Designing a minibinder against a fasciclin domain

A lysine on a loop, with an aspartate just before it and a second lysine two places after, is the landmark of this site on a fasciclin domain-containing protein from Acidobacteriota. Lysine offers a partner two things: a positively charged tip and a long hydrocarbon stem.

The target sequence: MSVAALLIMCGAQAFAQNGDMKGEMSMQSNTIVDVAMSDARFSMLVELLKEANLVDTLKGAGPFTVFAPTNDAFAKVPAATLARLKSDPEMLRSVLLYHVLGMQVPSSAARTMKAQTAQGSEVQVTVKKGMVMVDKAKVIQADVMASNGVIHAIDSVLMPKMESKMSKKTMK

The starting minibinder, 76 residues long: SGSSGISDADAEEVAEMFADALADEFEEYGIDKKDFKKGLRKVIRKMDTDDEISDLWDKLRDDPEALKEVAELGKQ

In silico complex, binder last:
């Protein structure tokens, strides 16, 4: 049963239902941010998105793909690294945008490739025999559909290769 | 070898994939990429399923000592 494929088709039709702006009130409430806010696994991600002022961006028209770390994924981040992200708004924004693609990539379209993120650098998507990875993170639940894109739950936080060296998750 | 398992070609592909994903850790922990790939292929050849490979990845990406052990196996 491919619920994801059906939801994609229904989502496109739901946008056409309004005929006006893309303000289908109930479908607007199902944006990537709304879906993440309704799922307790993503409460830390939602908190950080609010702190980085990215909620309005991700409520936009899309299409988006978001690689969403769960709370368990954030628990793997060293406390000092997480504290640094929270104390540096530009770094936090950069890390969060590294989880976002400006295109919709459902699992059915996933293949081994580099994909450009909204942060500007690329993530490595790897698909091999039942395992989908984004950089070092495994996709643990694919195709969580939203009105403006798709969410893929991942089991660790993605870190861009910035000049700050935070991508190593190493303490000095 | 008479052991059932992942083909040599598949083991090479997985070892390259894991080594490319762990490049920063190799520099941080002083691990030779070639030694790691050789050791990893030896470990993978003992495995039969994609689930075992996925579990291996879970262990390796979160455990620097496991990375070092695999690289030591590759030094032989």
């Amino acid at each position: 049963m491919s619920v994801a494929a059906l939801l994609i088709m229904c989502g496109a039709q739901a946008f056409a239902q309004n005929g006006d702006m893309k303000g289908e009130m109930s479908m607007q409430s199902n944006t990537i941010v709304d879906v993440a806010m309704s799922d307790a696994r993503f409460s830390m991600l939602v908190e950080l998105l609010k702190e980085a002022n990215l909620v309005d961006t991700l409520k936009g028209a899309g299409p988006f793909t978001v690689f969403a770390p769960t709370n368990d994924a954030f628990a793997k981040v060293p406390a000092a690294t997480l504290a640094r992200l929270k104390s540096d708004p530009e770094m936090l924004r950069s890390v969060l945008l590294y989880h976002v693609l400006g295109m919709q990539v459902p699992s059915s379209a996933a293949r081994t490739m580099k994909a450009q993120t909204a942060q500007g650098s690329e993530v490595q998507v790897t698909v091999k025999k039942g395992m989908v990875m984004v950089d070092k993170a495994k996709v643990i639940q694919a195709d969580v559909m939203a009105s403006n894109g798709v969410i893929h739950a991942i089991d660790s936080v993605l870190m861009p290769k910035m000049e700050s060296k935070m991508s190593k998750k190493t303490m000095k | 070898s008479g052991s059932s398992g992942i083909s040599d070609a598949d083991a090479e592909e997985v070892a390259e994939m894991f080594a490319d994903a762990l490049a920063d850790e190799f520099e941080e922990y002083g691990i030779d990429k070639k030694d790691f790939k050789k050791g990893l292929r030896k470990v993978i050849r003992k495995m039969d399923t994609d689930d075992e490979i996925s579990d291996l990845w879970d262990k390796l990406r979160d455990d620097p000592e496991a990375l070092k052990e695999v690289a030591e196996l590759g030094k032989q």

All structures and binding effects described here are computed predictions, and nothing has been measured. Each mutant is built from and compared with the parent, the best design up to that point. Mutations are always in the binder.

1. The mutant with Asp10Ser, Phe18Leu, Glu25Gly and Asp50Asn ranks lower than the starting design. The first three mutations lie in helix 1 and the fourth in helix 3, and together they remove three negative charges and an aromatic ring. Neither design can be placed reliably on the target, so contacts cannot explain the difference.

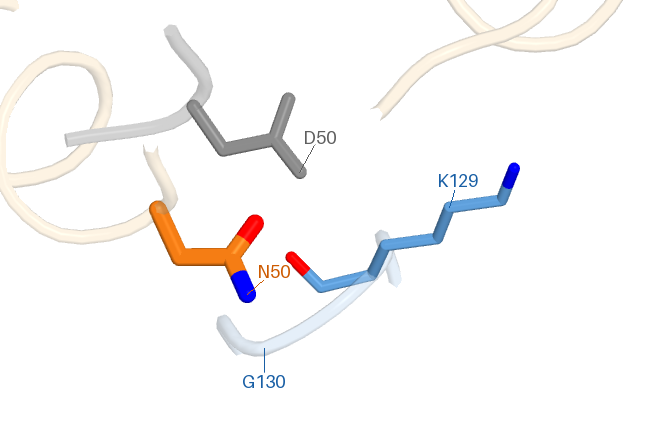
Asp50Asn is shown with the old side chain in gray, the new one in orange, and the target's Lys129 and Gly130 in blue. These views use one predicted model apiece and draw its polar contacts as dashes; the text follows the consensus of the predictions, so the two can differ.

2. Combining Glu13Val and Glu25Asp in helix 1 with Asp50Ser and Ser54Arg in helix 3 gives a mutant predicted to bind more weakly. Losing two acids and adding an arginine may suit a lysine-rich surface poorly, but there is no dependable model of the complex to support that idea. The starting design remains the parent.

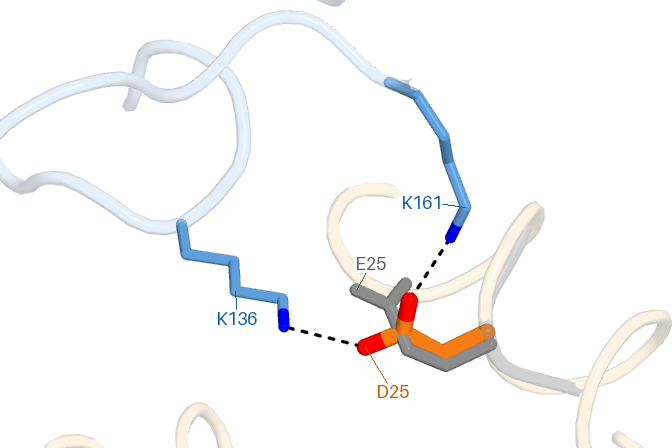
Glu25Asp is shown with the target's Lys136 and Lys161, with the old binder laid onto the new pose.

3. With Val14Trp in helix 1 and Asp50Leu in helix 3, the design ranks far higher and becomes the parent. The binder now takes up a well-defined position: Trp14 rests against the target's Lys128 and Met131, and Leu50 against its Gly130 and Met131. A broad ring and a nonpolar replacement for an acid plausibly cover the methionine better than the old side chains could. Since they arrive together, neither can take sole credit.

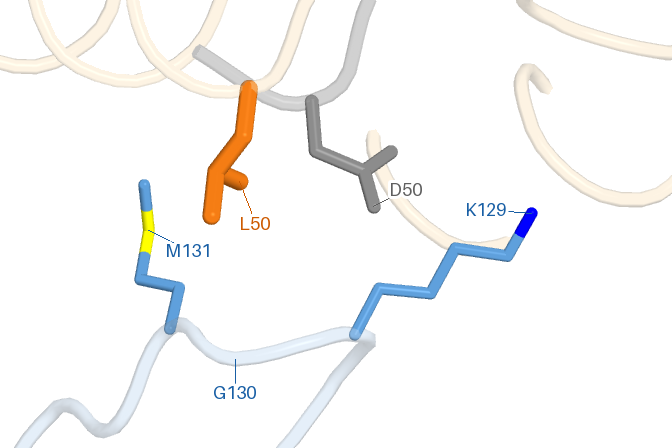
Asp50Leu is shown beside the target's Lys129, Gly130 and Met131.

4. Glu25Asp in helix 1 and Leu60Val in helix 3 yield a mutant predicted to bind more tightly, and both are carried forward. The shorter Asp25 keeps the salt bridge that Glu25 makes with the target's Lys136, the landmark lysine. Position 60 has no lasting contact with the target as either leucine or valine. The contacts leave this gain unexplained.

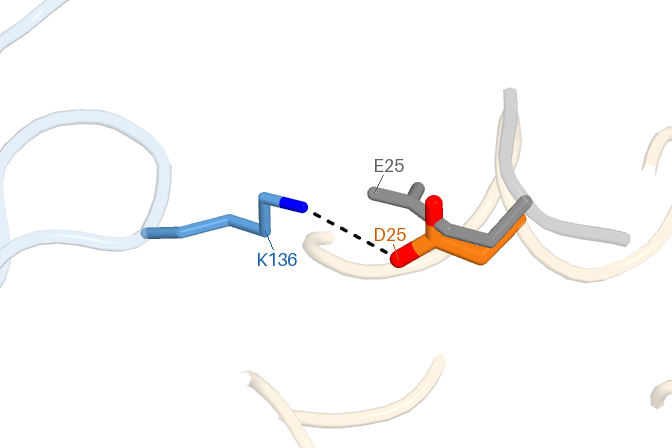
Glu25Asp is shown with the target's Lys136.

5. The helix 3 pair Leu50Pro and Ser54Thr ranks far lower than the parent. Pro50 gives up the leucine's contacts with the target's Gly130 and Met131, while Thr54 leans on Met131 and loses the serine's hydrogen bonds to the target's Lys138. The binder's Arg61 gains a backbone hydrogen bond and its Asp62 a salt bridge, both with the target's Lys136, but these apparently cannot make up for the losses.

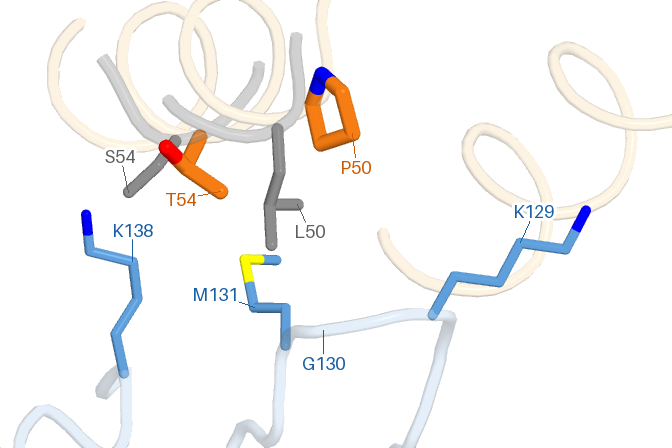
Ser54Thr and Leu50Pro are shown with the target's Lys129, Gly130, Met131 and Lys138.

6. Carrying Met17Gln and Leu50Phe, the binder is predicted to bind much more weakly. In the parent, Met17 reaches from helix 1 across the target's strand residues Thr126, Lys128, Met131 and Met133, with Leu50 also touching Met131. The mutant has no reliable placement. A polar amide may be unwelcome between the two target methionines, the phenylalanine may be too bulky, or both.

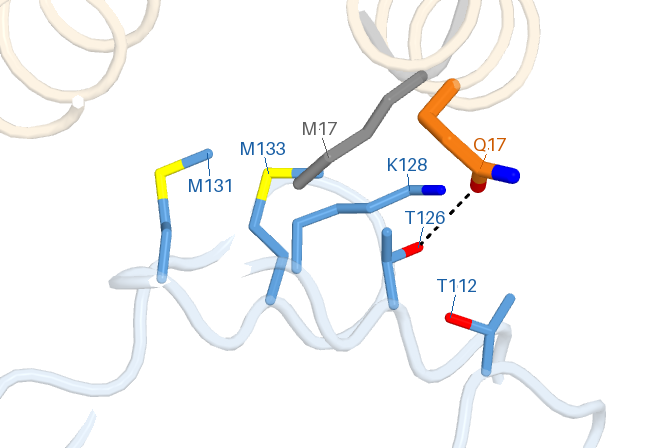
Met17Gln is shown with the target's Thr112, Thr126, Lys128, Met131 and Met133.

7. Glu13Leu together with Asp58Ser ranks far lower. The parent's Glu13 lies along the target's Lys128 and pairs with its charge, while Asp58 in helix 3 forms a salt bridge with the target's Lys138. Removing Asp58 could ease repulsion from the target's nearby Asp155, yet the mutant no longer settles into a clear position. The loss of an acid from each contacting helix is the likely cost.

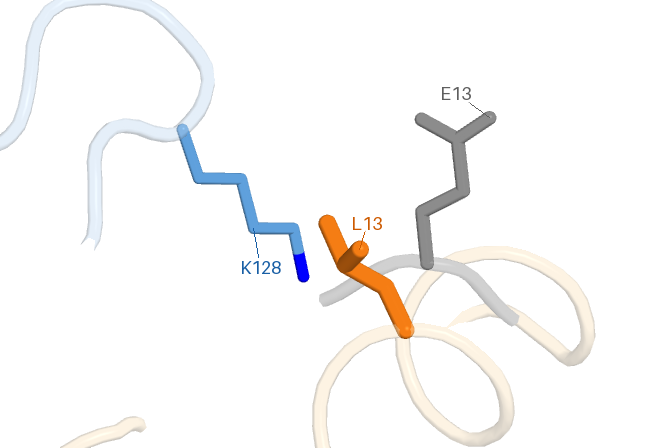
Glu13Leu is shown next to the target's Lys128.

8. When Glu13Leu is paired with Trp57Phe, the mutant is predicted to bind far more weakly, and its position on the target is uncertain. Leucine cannot form the salt bridge to the target's Lys128. The parent's Trp57, in helix 3, sits against the target's Met133, Lys136 and Lys138 and donates a hydrogen bond to the Lys136 backbone, which a phenylalanine ring cannot do. This mutant alone cannot tell us which loss matters.

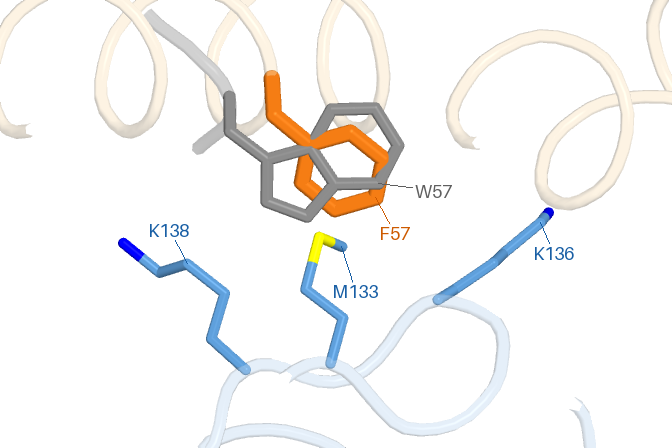
Trp57Phe is shown among the target's Met133, Lys136 and Lys138.

9. Ser3Pro, Ser7Pro, Asp10Glu and Trp57Phe make a mutant that ranks higher, and all four pass into the parent. Both prolines occupy loop positions with no persistent target contact before or after. Where Asp10 bridges to the target's Lys128 and Lys129, Glu10 pairs with Lys129 alone and lies against it, as Trp14 now does too. Phe57 loses the hydrogen bond but still touches the target's Met133, Lys136 and Lys138. Elsewhere, the binder's Phe18 leaves Met133, and its Arg61 no longer sits near the like charge of Lys138. No single mutation can be credited, but the tryptophan's hydrogen bond looks dispensable, which points toward Glu13Leu as the trouble in mutant 8.

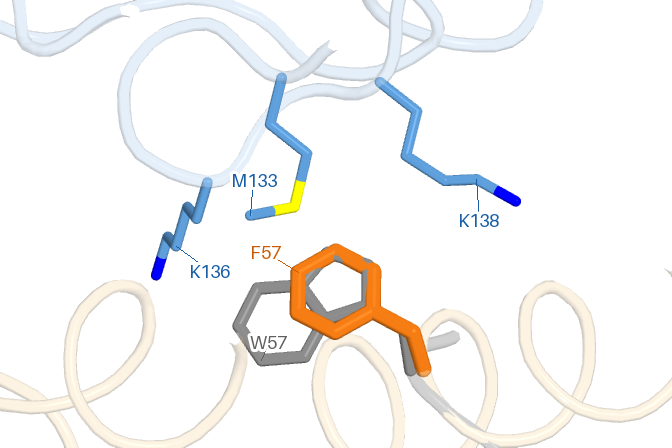
Trp57Phe is shown in this mutant with the target's Met133, Lys136 and Lys138.

10. With Glu10Ala and Glu13Pro, the design ranks far lower. The two glutamates pair with the target's Lys129 and Lys128 respectively, and neither replacement carries a charge. Proline may also distort helix 1, since it lacks the backbone hydrogen that a helix relies on. Either effect could explain why no convincing complex emerges.

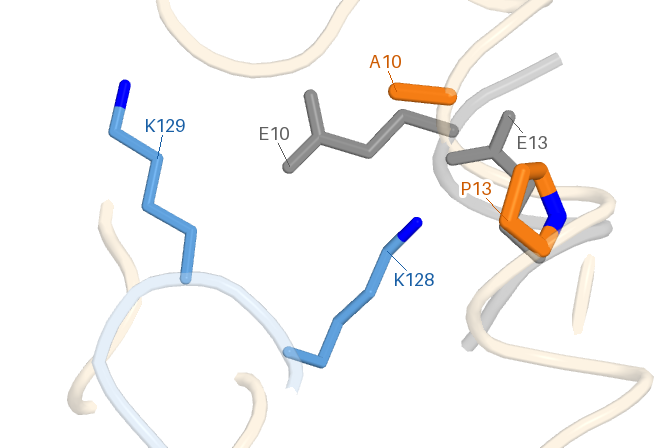
Glu10Ala and Glu13Pro are shown with the target's Lys128 and Lys129.

11. A mutant bearing Glu13Ile, Met17His, Leu22Glu and Arg61Lys is predicted to bind much more weakly and cannot be docked with confidence. It removes the acid facing the target's Lys128, puts a polar ring in place of the methionine covering the strands, and replaces a leucine that touches the target's Lys136 with an acid. The parent's Arg61, although near the positive charge of the target's Lys76, rests on Lys136, hydrogen-bonds to its backbone and bridges to the target's Asp155. Lysine keeps the charge but may not manage all of these at once. The blame cannot be divided among the four.

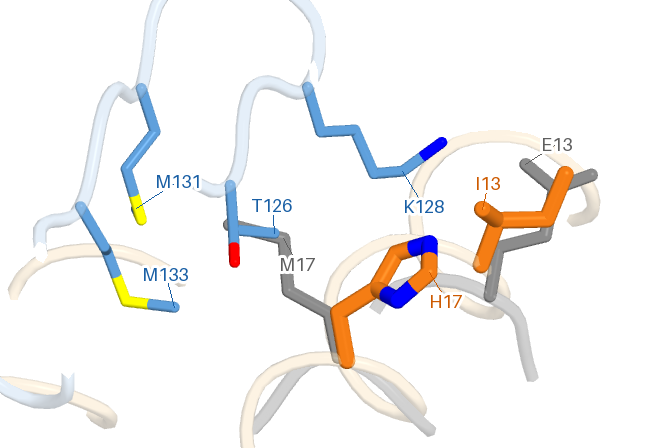
Met17His and Glu13Ile are shown with the target's Thr126, Lys128, Met131 and Met133, with the mutant laid onto the parent's pose.

12. Glu10Gly plus Leu22Tyr, both in helix 1, ranks far lower, with no clear binding position. Glycine has no side chain to meet the target's Lys129 and tends to loosen helices. Tyrosine may be too large for the spot where Leu22 touches the target's Lys136, though the two effects cannot be separated.

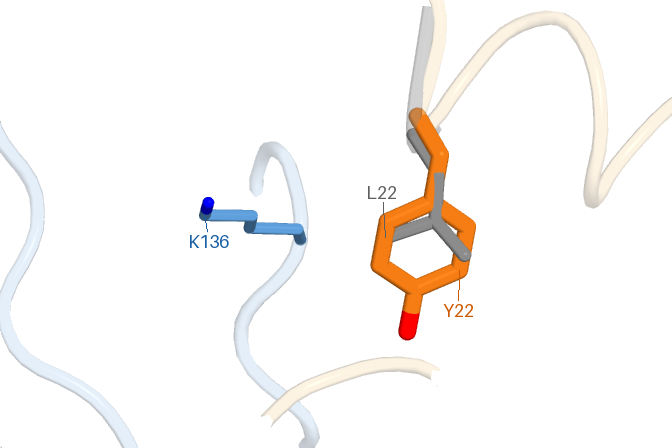
Leu22Tyr is shown by the target's Lys136, with the mutant superimposed on the parent's pose.

13. After Glu10Asn, Glu13Arg, Ala21Ser and Phe57Asn, the binder is predicted to bind far more weakly. The target's Lys129 and Lys128 lose their acidic partners, and Arg13 would face Lys128 with a like charge. Polar side chains also replace Ala21, which touches the target's Lys136, and the ring that spans its Met133, Lys136 and Lys138. Charge pairing and nonpolar packing probably both suffer, and the placement becomes unreliable.

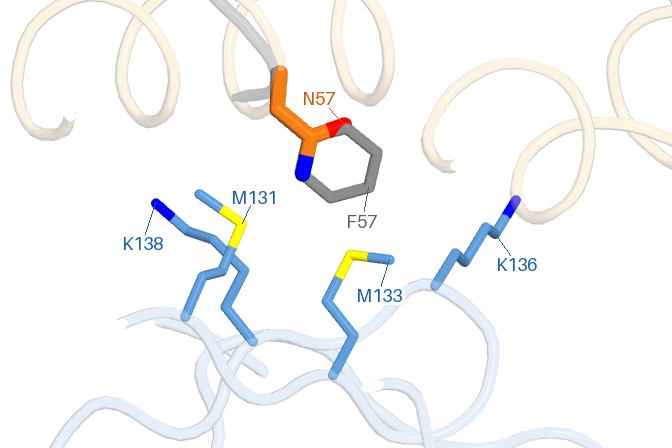
Phe57Asn is shown with the target's Met131, Met133, Lys136 and Lys138, with the mutant laid onto the parent's pose.

14. The combination of Phe18Val, Ala21Glu, Arg61Ile and Asp62Val ranks far lower. Val18 shrinks a side chain that touches the target's Met131, and Glu21 may crowd the target's Lys136 despite its complementary charge. In helix 3, Ile61 and Val62 cannot form the parent's salt bridges to the target's Asp155 and Lys76 respectively. With no trustworthy model of this complex, any of the four could be responsible.

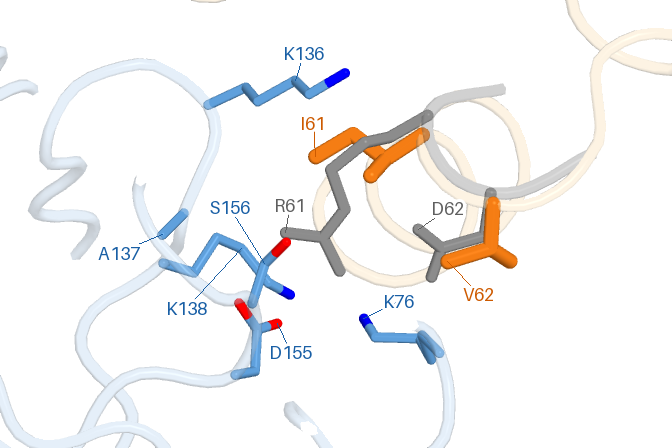
Arg61Ile and Asp62Val are shown with the target's Lys76, Lys136, Lys138 and Asp155, with the mutant overlaid on the parent's pose.

15. Phe26Leu in helix 1 and Thr49Asn in a loop produce a mutant predicted to bind more tightly, and both are kept. Neither position is in regular contact with the target, before or after. An effect on the binder's own fold is possible, but the contacts offer no explanation.

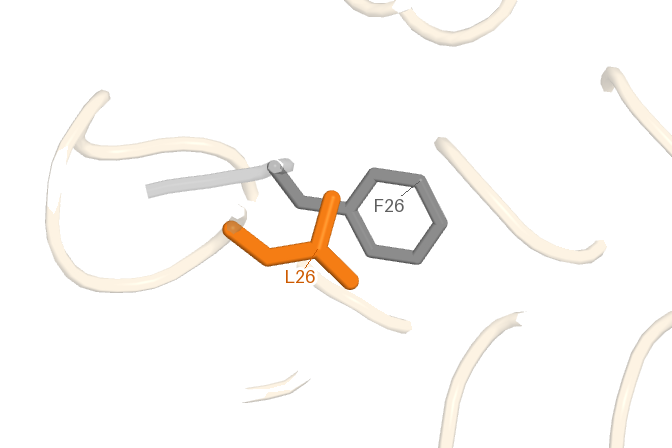
Phe26Leu is shown with no target residue close enough to be drawn.

Mutant 15 is the best design overall and ranks far higher than the start. It carries Ser3Pro, Ser7Pro, Asp10Glu, Val14Trp, Glu25Asp, Phe26Leu, Thr49Asn, Asp50Leu, Trp57Phe and Leu60Val.

Its sequence: SGPSGIPDAEAEEWAEMFADALADDLEEYGIDKKDFKKGLRKVIRKMDNLDEISDLFDKVRDDPEALKEVAELGKQ

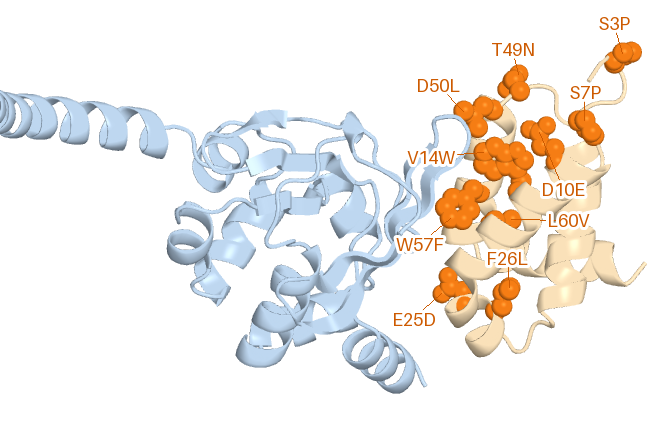
The final complex is shown with the target in pale blue, the binder in pale orange, and the side chains that differ from the start as orange spheres.

Against this target, the predictions favor two helices that present a nonpolar center bordered by acids. In the center, the binder's Trp14, Met17, Phe18 and Phe57 cover the target's Met131, Met133 and neighboring lysines, while Ala21 and Leu22 meet its Lys136. Position 57 accommodates either tryptophan or phenylalanine. Leucine is the only replacement at position 50 found in a higher-ranking mutant, although it is not among the final interface contacts.

Around that center, the binder's Glu10, Glu13, Asp25, Asp58 and Asp62 pair with the target's Lys129, Lys128, Lys136, Lys138 and Lys76 respectively. Ser54 adds a hydrogen bond to the target's Lys138, and Arg61 engages its Asp155 and the backbone of Lys136. Glu13 has the most consistent support, since every mutant that replaces it ranks lower, though always in the company of other mutations.

With the same caution about combined mutations, the predictions favor keeping those acids and avoiding polar side chains in the center, larger rings at positions 22 and 50, and new prolines or glycines in the contacting helices.